Researcher: The target is an MmcQ/YjbR family DNA-binding protein from Actinomycetota: MPAASGAPVEVPTDVLQRISALCLALPEVTVRVDEARIDGRSTAHSFDVRKRSFCLLVAVRKVSGEPSPLVVVRADLAERAALLEVGHPYFAPRAGRDRIGVRLTGDTDWEEIRDLLTDSYWRVAPKKLAARLVQPPDTHQGHDTSPPA

The starting minibinder is: MERRYTFGEVVRGLLRQQRQAARRAWFEGGFSREDIALFRELSGEELARILAEHREVVAERGGLSEEEAARFLRLFAEEAERAAAVVERLRRR

Predicted starting complex, target first:
């Protein structure tokens, strides 16, 4: 292969914006941007709370050459097993058995992604920060258009 | 026109229920995070058992009817209630 080792594969902008908005809505989340080696070079965004990662966002290159974004989040063994039995979009990440990978595509259920990210955060956040997750984000209001009167 | 639910749609619905139940137990019920971890482990074992028993039906029919999906949701809700009761009993000792 000629010098095809140029810039790392980037997460598509719209996906990056969506995942960032969901993660940064949670208390005290910070972002680390690094290079990851996943079938080549990729730009990885790690979302942390108090130095503990709860979401890894990265894109890998498909055979077609297009970037294929994915997230890796925390999950217990039973949840992981159930999701892996579903197949697409879930996969077993190399990072361990307490995580689940999700490929992000045009058919992604973003309500589910929000739930997965929130739950992953909840698993690693200090108790005091996790306690601040006392009600759903504004997405609940978007589903219910009947204001209280 | 009758909608069919894929196995994946059912699994995701059940897990969403579990996550919502866990957040309510923490928010409204005063469960600690450790209690909720035990709840998830217990209800997750039952979830796995339920799904394994019904996977063949889903594969054979190409999906579940709305009534069949609702029945899975009710079955898991009962098991989740049992798990919560076990956790509640243990933490009161």
């Amino acid at each position: 292969m000629p010098a095809a080792s140029g810039a790392p594969v980037e997460v598509p902008t719209d996906v990056l914006q969506r995942i960032s908005a969901l993660c940064l809505a949670l208390p005290e989340v910070t972002v680390r941007v690094d290079e990851a080696r996943i079938d080549g070079r990729s730009t990885a965004h790690s979302f942390d709370v108090r130095k503990r990662s709860f979401c890894l966002l990265v894109a890998v290159r498909k055979v077609s050459g297009e970037p294929s974004p994915l997230v890796v989040v925390r999950a217990d063994l039973a949840e992981r097993a159930a999701l892996l039995e579903v197949g697409h979009p879930y996969f077993a990440p190399r990072a361990g058995r307490d995580r689940i990978g999700v490929r992000l595509t045009g058919d992604t259920d973003w309500e589910e992604i929000r739930d997965l990210l929130t739950d992953s955060y909840w698993r690693v956040a200090p108790k005091k920060l996790a306690a601040r997750l006392v009600q759903p984000p504004d997405t609940h209001q978007g589903h219910d258009t009947s204001p209280p009167a | 026109m009758e909608r069919r639910y894929t196995f994946g749609e059912v699994v995701r619905g059940l897990l969403r229920q579990q996550r919502q139940a866990a957040r309510r137990a923490w928010f409204e019920g005063g469960f600690s995070r450790e209690d909720i971890a035990l709840f998830r482990e217990l209800s997750g074992e039952e979830l796995a058992r339920i799904l394994a028993e019904h996977r063949e039906v889903v594969a054979e029919r190409g999906g579940l009817s709305e009534e069949e999906a609702a029945r899975f949701l009710r079955l898991f809700a009962e098991e989740a209630e049992r798990a919560a009761a076990v956790v509640e009993r243990l933490r009161r000792r």

Modeller: Every structure and outcome here reflects a computed prediction of the interface, with nothing measured at the bench.

Researcher: What do the binder mutations R33I and R40D do? In helix 2, R33 lies against target W122 and hydrogen-bonds to the backbone of W122 and A125, while R40 forms a salt bridge with target D119.

Modeller: The modelled interface deteriorates sharply, and the binder has no reliable placement. Isoleucine cannot donate those hydrogen bonds, and aspartate would repel D119, so either could contribute. The starting design remains the parent.

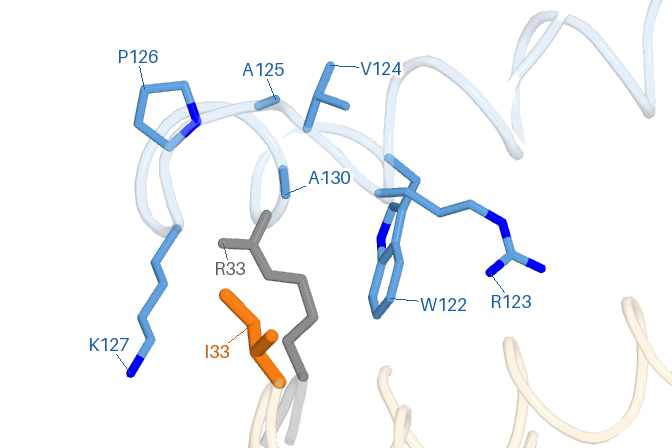
R33I, laid onto the earlier pose near target W122 and A125, with the old side chain gray, the new one orange and target residues blue. Throughout, dashed lines are the polar contacts of just the one model drawn; some don't hold up in repeat predictions, and the text doesn't count them.

Researcher: What about R33K at that same position, with F27N in helix 1, where F27 touches target V134?

Modeller: This variant is expected to be a stronger binder and becomes the parent. The binder shifts, and N27 has no steady partner. K33 keeps the backbone hydrogen bonds, adds another to target R123 and reaches K127. A flexible, positive donor seems to suit these carbonyls, though neither mutation is isolated.

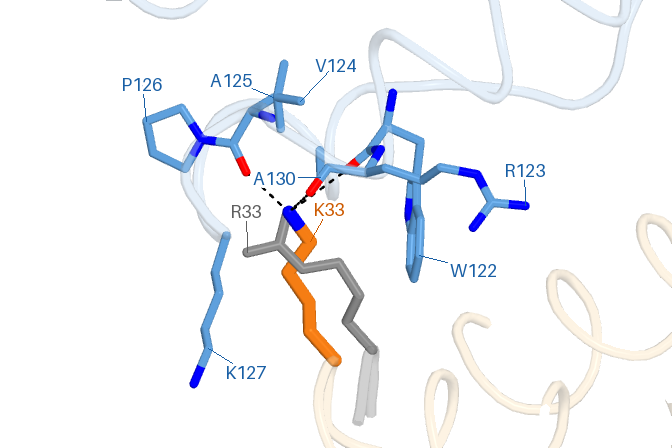
R33K beside target W122, R123, A125 and K127.

Researcher: Q18 in helix 1 and E56 in helix 2 have no lasting target contacts. What happens with Q18R and E56R?

Modeller: Computed binding goes up, and both carry forward. R18 forms a salt bridge with target D76, a plausible source of the gain despite nearby R123, while R56 finds no partner. Binder Y5 gains a backbone hydrogen bond to P148 in the target's tail, and R40 loses its bridge to D119.

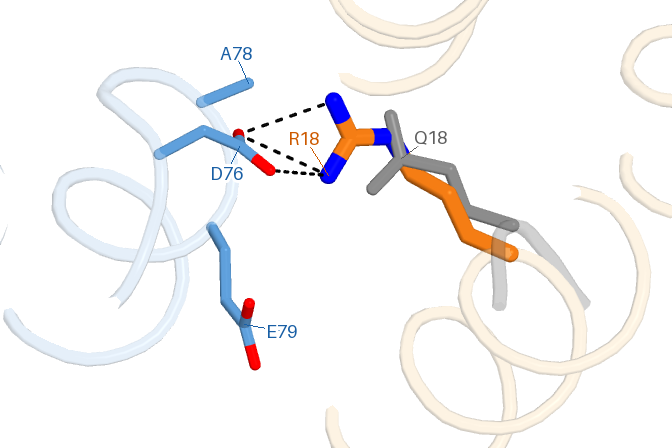
Q18R with target D76, A78 and E79.

Researcher: And R12E with L15F? In helix 1, R12 rests against target E112, and L15 nestles among E79, A82 and L83.

Modeller: The modelled interface deteriorates, so the parent stays. E12 hydrogen-bonds to target Y90 but sits close to the like charges of D109 and E112. F15 trades L83 for A78 as the binder moves. Charge repulsion and a poorly fitting ring are both plausible causes.

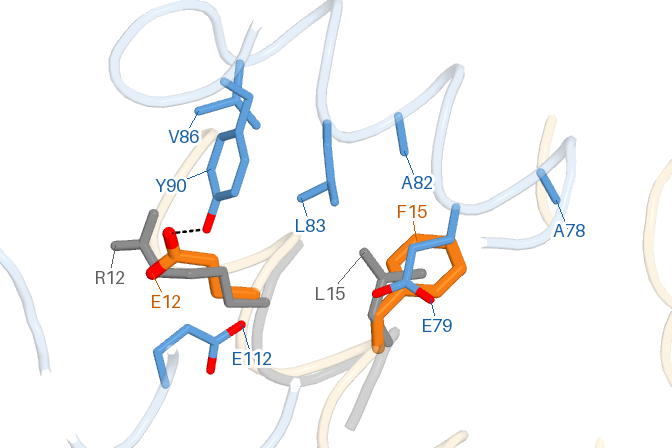
L15F and R12E near target A78, A82, L83, Y90 and E112.

Researcher: In helix 3, E66 and A70 both touch target P147. How do E66Q and A70E fare?

Modeller: Computed binding is essentially unchanged, and the parent is kept. Neither new residue holds the target, and binder Y5 lets go of P147 and P148 in a shifted pose. These tail contacts appear dispensable.

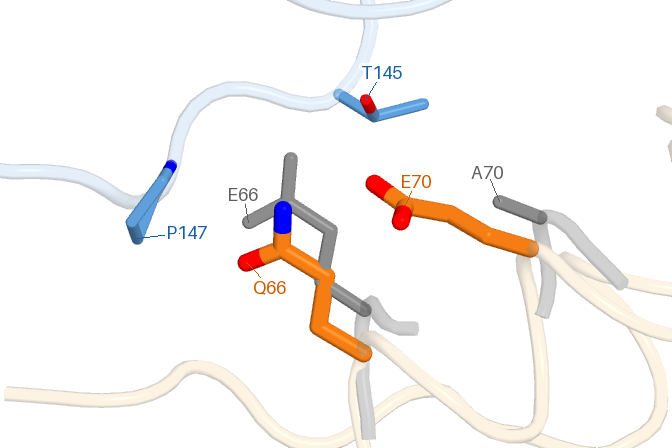
A70E and E66Q near target T145 and P147.

Researcher: Suppose L15F comes with N27L and R40F. L15 has its E79, A82 and L83 contacts, N27 grazes target W122, A130 and A131, and R40 now bridges to D76 beside R123.

Modeller: That is expected to be a much weaker binder and is dropped. L27 reaches target V134, F40 touches D76 without a salt bridge, and F15 again exchanges L83 for A78. The recurrence casts suspicion on phenylalanine at 15, without proving it responsible.

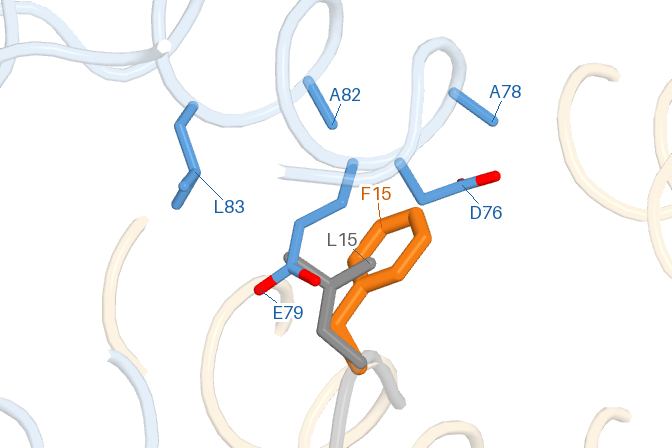
L15F among target A78, E79, A82 and L83.

Researcher: What of R23Y with R40L? R23, in helix 1, lies along target W122 and L133 and hydrogen-bonds to the L133 backbone; R40 pairs with D76.

Modeller: The modelled interface holds about level, leaving the parent in place. The binder shifts, with Y23 still against W122 and L133 and L40 against D76. The lost hydrogen bond and salt bridge both seem expendable here.

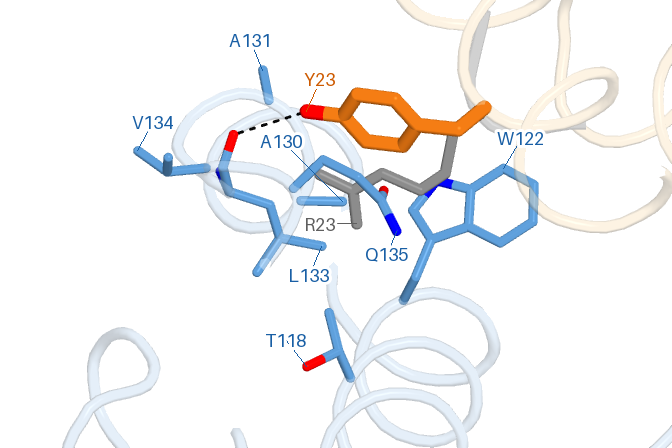
R23Y beside target W122 and L133.

Researcher: F7K and W26I replace aromatics in helix 1. F7 contacts target E85 and V86, and W26 contacts W122 and K127. What follows?

Modeller: Little changes in computed binding, and the parent stands. K7 retains E85 and I26 retains W122. Binder R16 gains a salt bridge to target E112, and binder F31 a backbone hydrogen bond to K127, perhaps offsetting the lost packing.

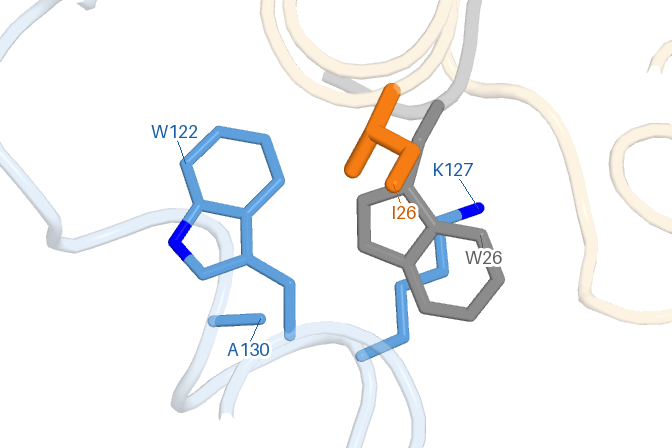
W26I with target W122, K127 and A130.

Researcher: How about R12Y, A22V and R40W? R12 touches target E112, A22 in helix 1 sits against W122, and R40 bridges to D76.

Modeller: Computed binding goes down, so none is retained. In a shifted pose, Y12 meets target Y90, W40 leans on W122 and R123, and V22 loses W122. Branched valine may not fit where alanine does, though losing the charge at 12 could also matter.

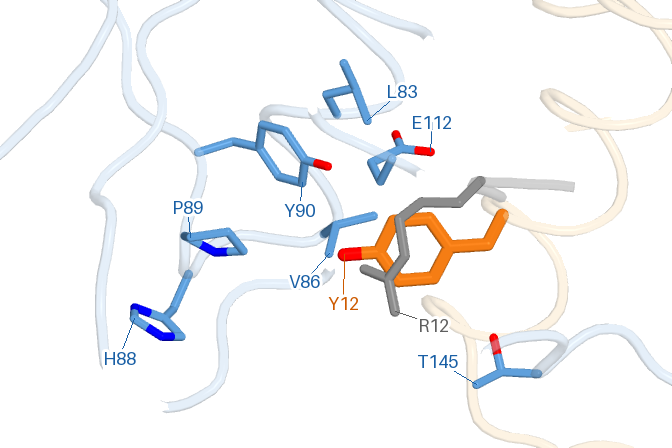
R12Y near target Y90 and E112.

Researcher: R19, in helix 1, forms a salt bridge with target E79 and touches D119. What if R19L joins R40L, which removes the arginine facing D76?

Modeller: The variant is expected to bind about as well as the parent, which stays. L19 keeps D119, while L40 only brushes D76 and R123. As the binder shifts, its R23 pairs with D119, possibly compensating for the missing bridges.

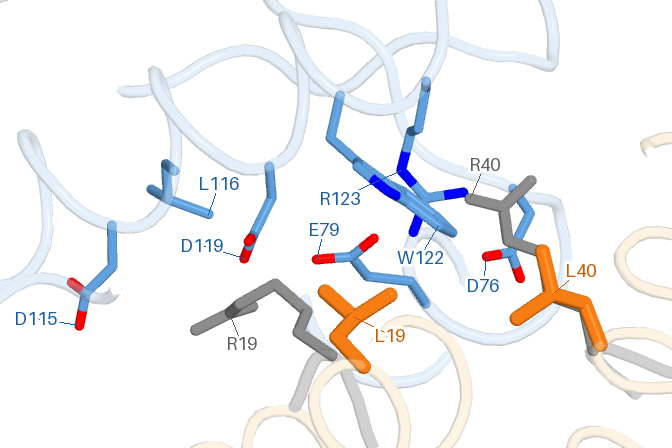
R19L and R40L near target D76, E79, D119 and R123.

Researcher: And S32D with R55A? S32 is a loop residue with no steady partner, and R55 in helix 2 bridges to target E85.

Modeller: There is no clear change in the modelled interface, and no new parent. The pose moves, D32 skims target K127, and A55 is out of contact. The E85 bridge probably contributes little, as is common for exposed ion pairs.

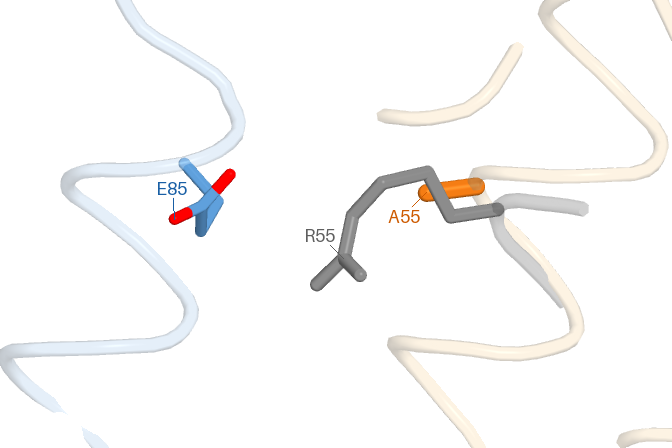
R55A beside target E85.

Researcher: What do A22L and E66D do, given that A22 touches target W122 and E66 touches P147?

Modeller: Computed binding falls steeply, and the variant is discarded. Both contacts vanish as the binder repositions, and new salt bridges to target D115 and D119 do not rescue it. Losing P147 was tolerated with E66Q, so the likelier cause is leucine crowding W122, as valine may have done.

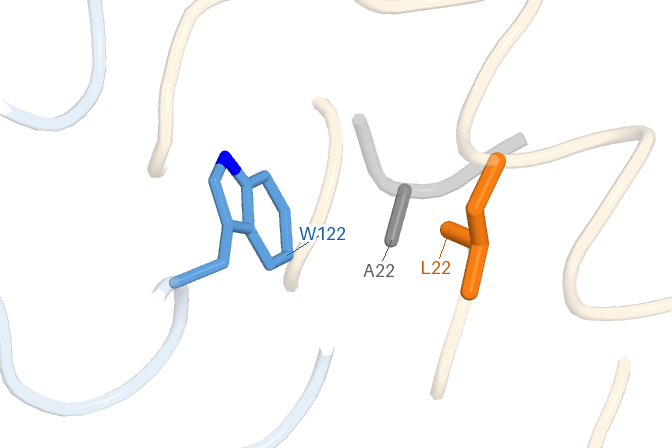
A22L next to target W122.

Researcher: Consider R12K, R19Y and R55K. The old arginines meet target E112, E79 with D119, and E85, respectively.

Modeller: Computed binding stays about the same, as does the parent. K12 bridges to E112 and touches Y90, K55 preserves the E85 bridge, and Y19 lies against D119 and W122. Lysine seems an adequate substitute, and position 19 again manages without a charge.

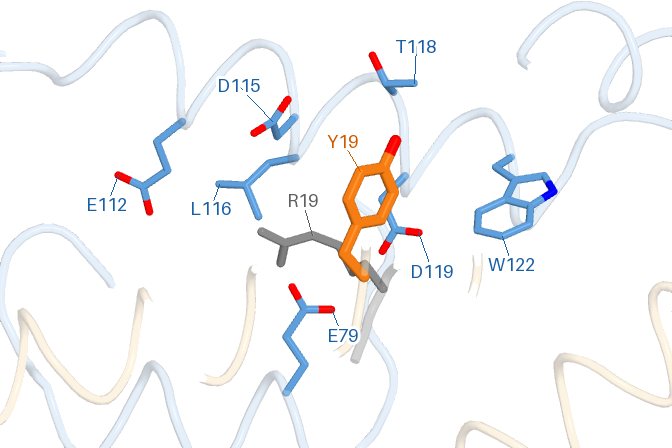
R19Y near target E79, D119 and W122.

Researcher: What about L15D with R40M? L15 sits among target E79, A82 and L83, and R40 pairs with D76.

Modeller: The modelled interface deteriorates badly, so the parent is unchanged. D15 loses L83 and brings a negative charge beside E79, M40 scarcely reaches the target, and the binder moves. Since leucine was tolerated at 40, aspartate in the largely nonpolar spot at 15 is the stronger suspect.

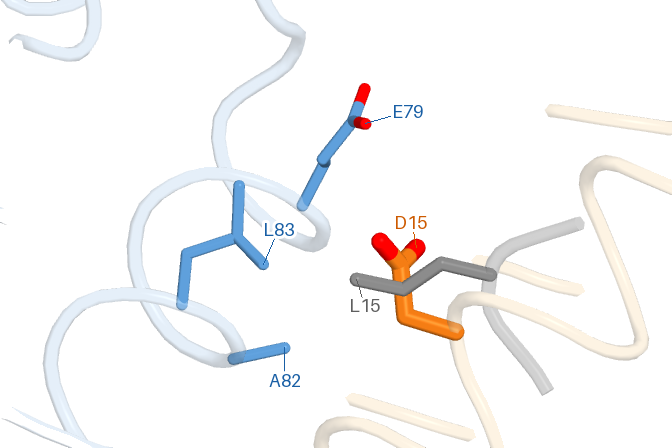
L15D among target E79, A82 and L83.

Researcher: How do R24Y, R40F and L73H fare? R24 in helix 1 grazes target H143, R40 bridges to D76, and L73 in helix 3 touches T145 and P147.

Modeller: Expected binding is comparable, and the parent stays. Y24 and H73 lack steady partners in the shifted pose, while F40 spans target D76, W122 and R123. Phenylalanine can thus be accommodated at 40, which points further toward L15F in the earlier variant containing both.

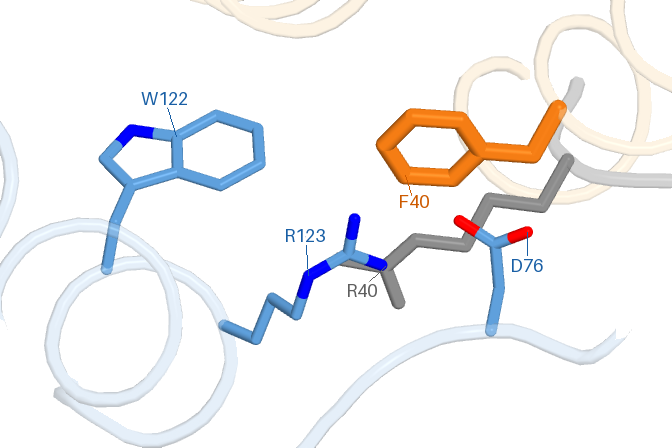
R40F with target D76, W122 and R123.

Researcher: And R23M, E79A and V86R? R23 holds target W122 and L133. The binder's own E79 and V86, in helix 3, make no steady target contact.

Modeller: The modelled interface improves, making this the parent. M23 touches target Q135, while binder A79 and R86 remain out of contact. Binder W26 gains A131 and a hydrogen bond to the A130 backbone, and R12 settles against Y90. Methionine may let W26 seat better, but the contacts cannot say what the helix 3 mutations add.

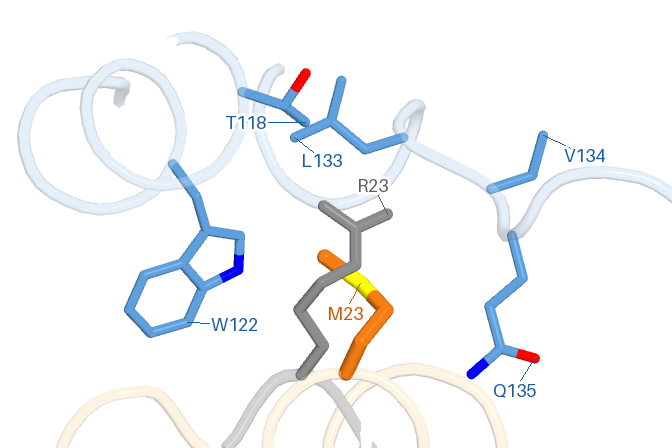
R23M near target W122, L133 and Q135.

Researcher: What happens with R12M, Q17M and R18E in helix 1? R12 hydrogen-bonds to target Y90 and bridges to E112, Q17 hydrogen-bonds to the D144 backbone, and R18 bridges to D76.

Modeller: The result is expected to be a weaker binder and is set aside. M12 lies against target L83, Y90 and E112, M17 just brushes T145, and E18 has no partner. Losing these polar links probably costs more than the packing returns, especially with a negative charge where arginine paired with D76.

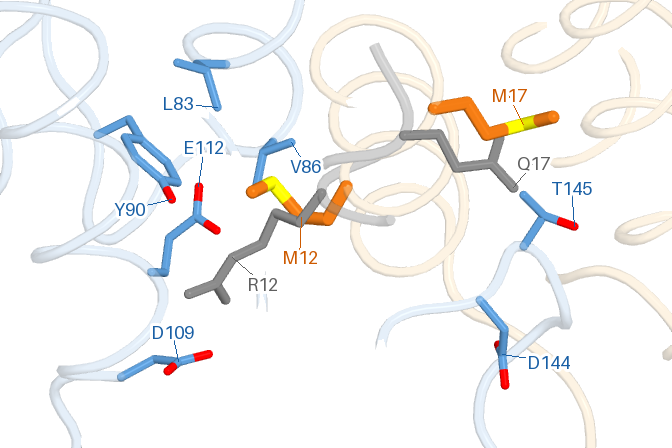
R12M and Q17M near target L83, Y90, E112, D144 and T145.

Researcher: Which design is best overall?

Modeller: The one carrying Q18R, R23M, F27N, R33K, E56R, E79A and V86R. Its predicted interface is confident and far better than the starting one: MERRYTFGEVVRGLLRQRRQAAMRAWNEGGFSKEDIALFRELSGEELARILAEHRRVVAERGGLSEEEAARFLRLFAEAAERAAARVERLRRR

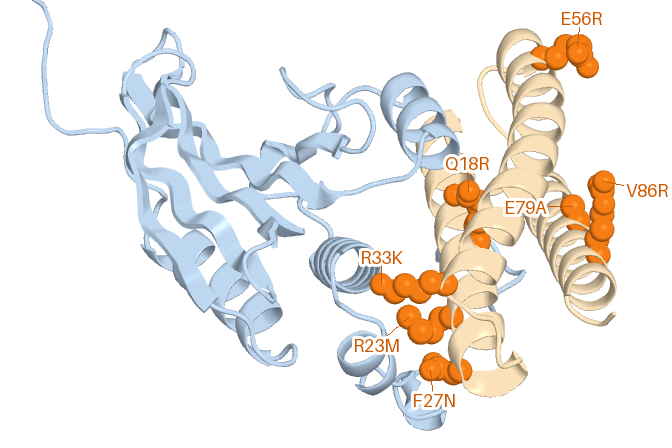
The final complex, with the target pale blue, the binder pale orange and side chains that differ from the start as orange spheres.

Researcher: What does this target want from a binder?

Modeller: The predictions favor helix 1 carrying positive residues toward the target's acidic surface: arginine or lysine at 12 for E112, and arginine at 18 for D76. They favor leucine at 15 against target A82 and L83. Around target W122, they favor a small alanine at 22 and a donor such as lysine at 33 for the backbone carbonyls. The best design also places M23 by target Q135 and W26 by A130 and A131.

Binder positions 19 and 55 and the contacts with the target's tail look more forgiving, and 40 can accept leucine or phenylalanine. The predictions argue against acidic residues at 12, 15, 18 or 40, an aromatic ring at 15, and extra bulk at 22. Every mutation arrives alongside others, so these preferences remain inferences.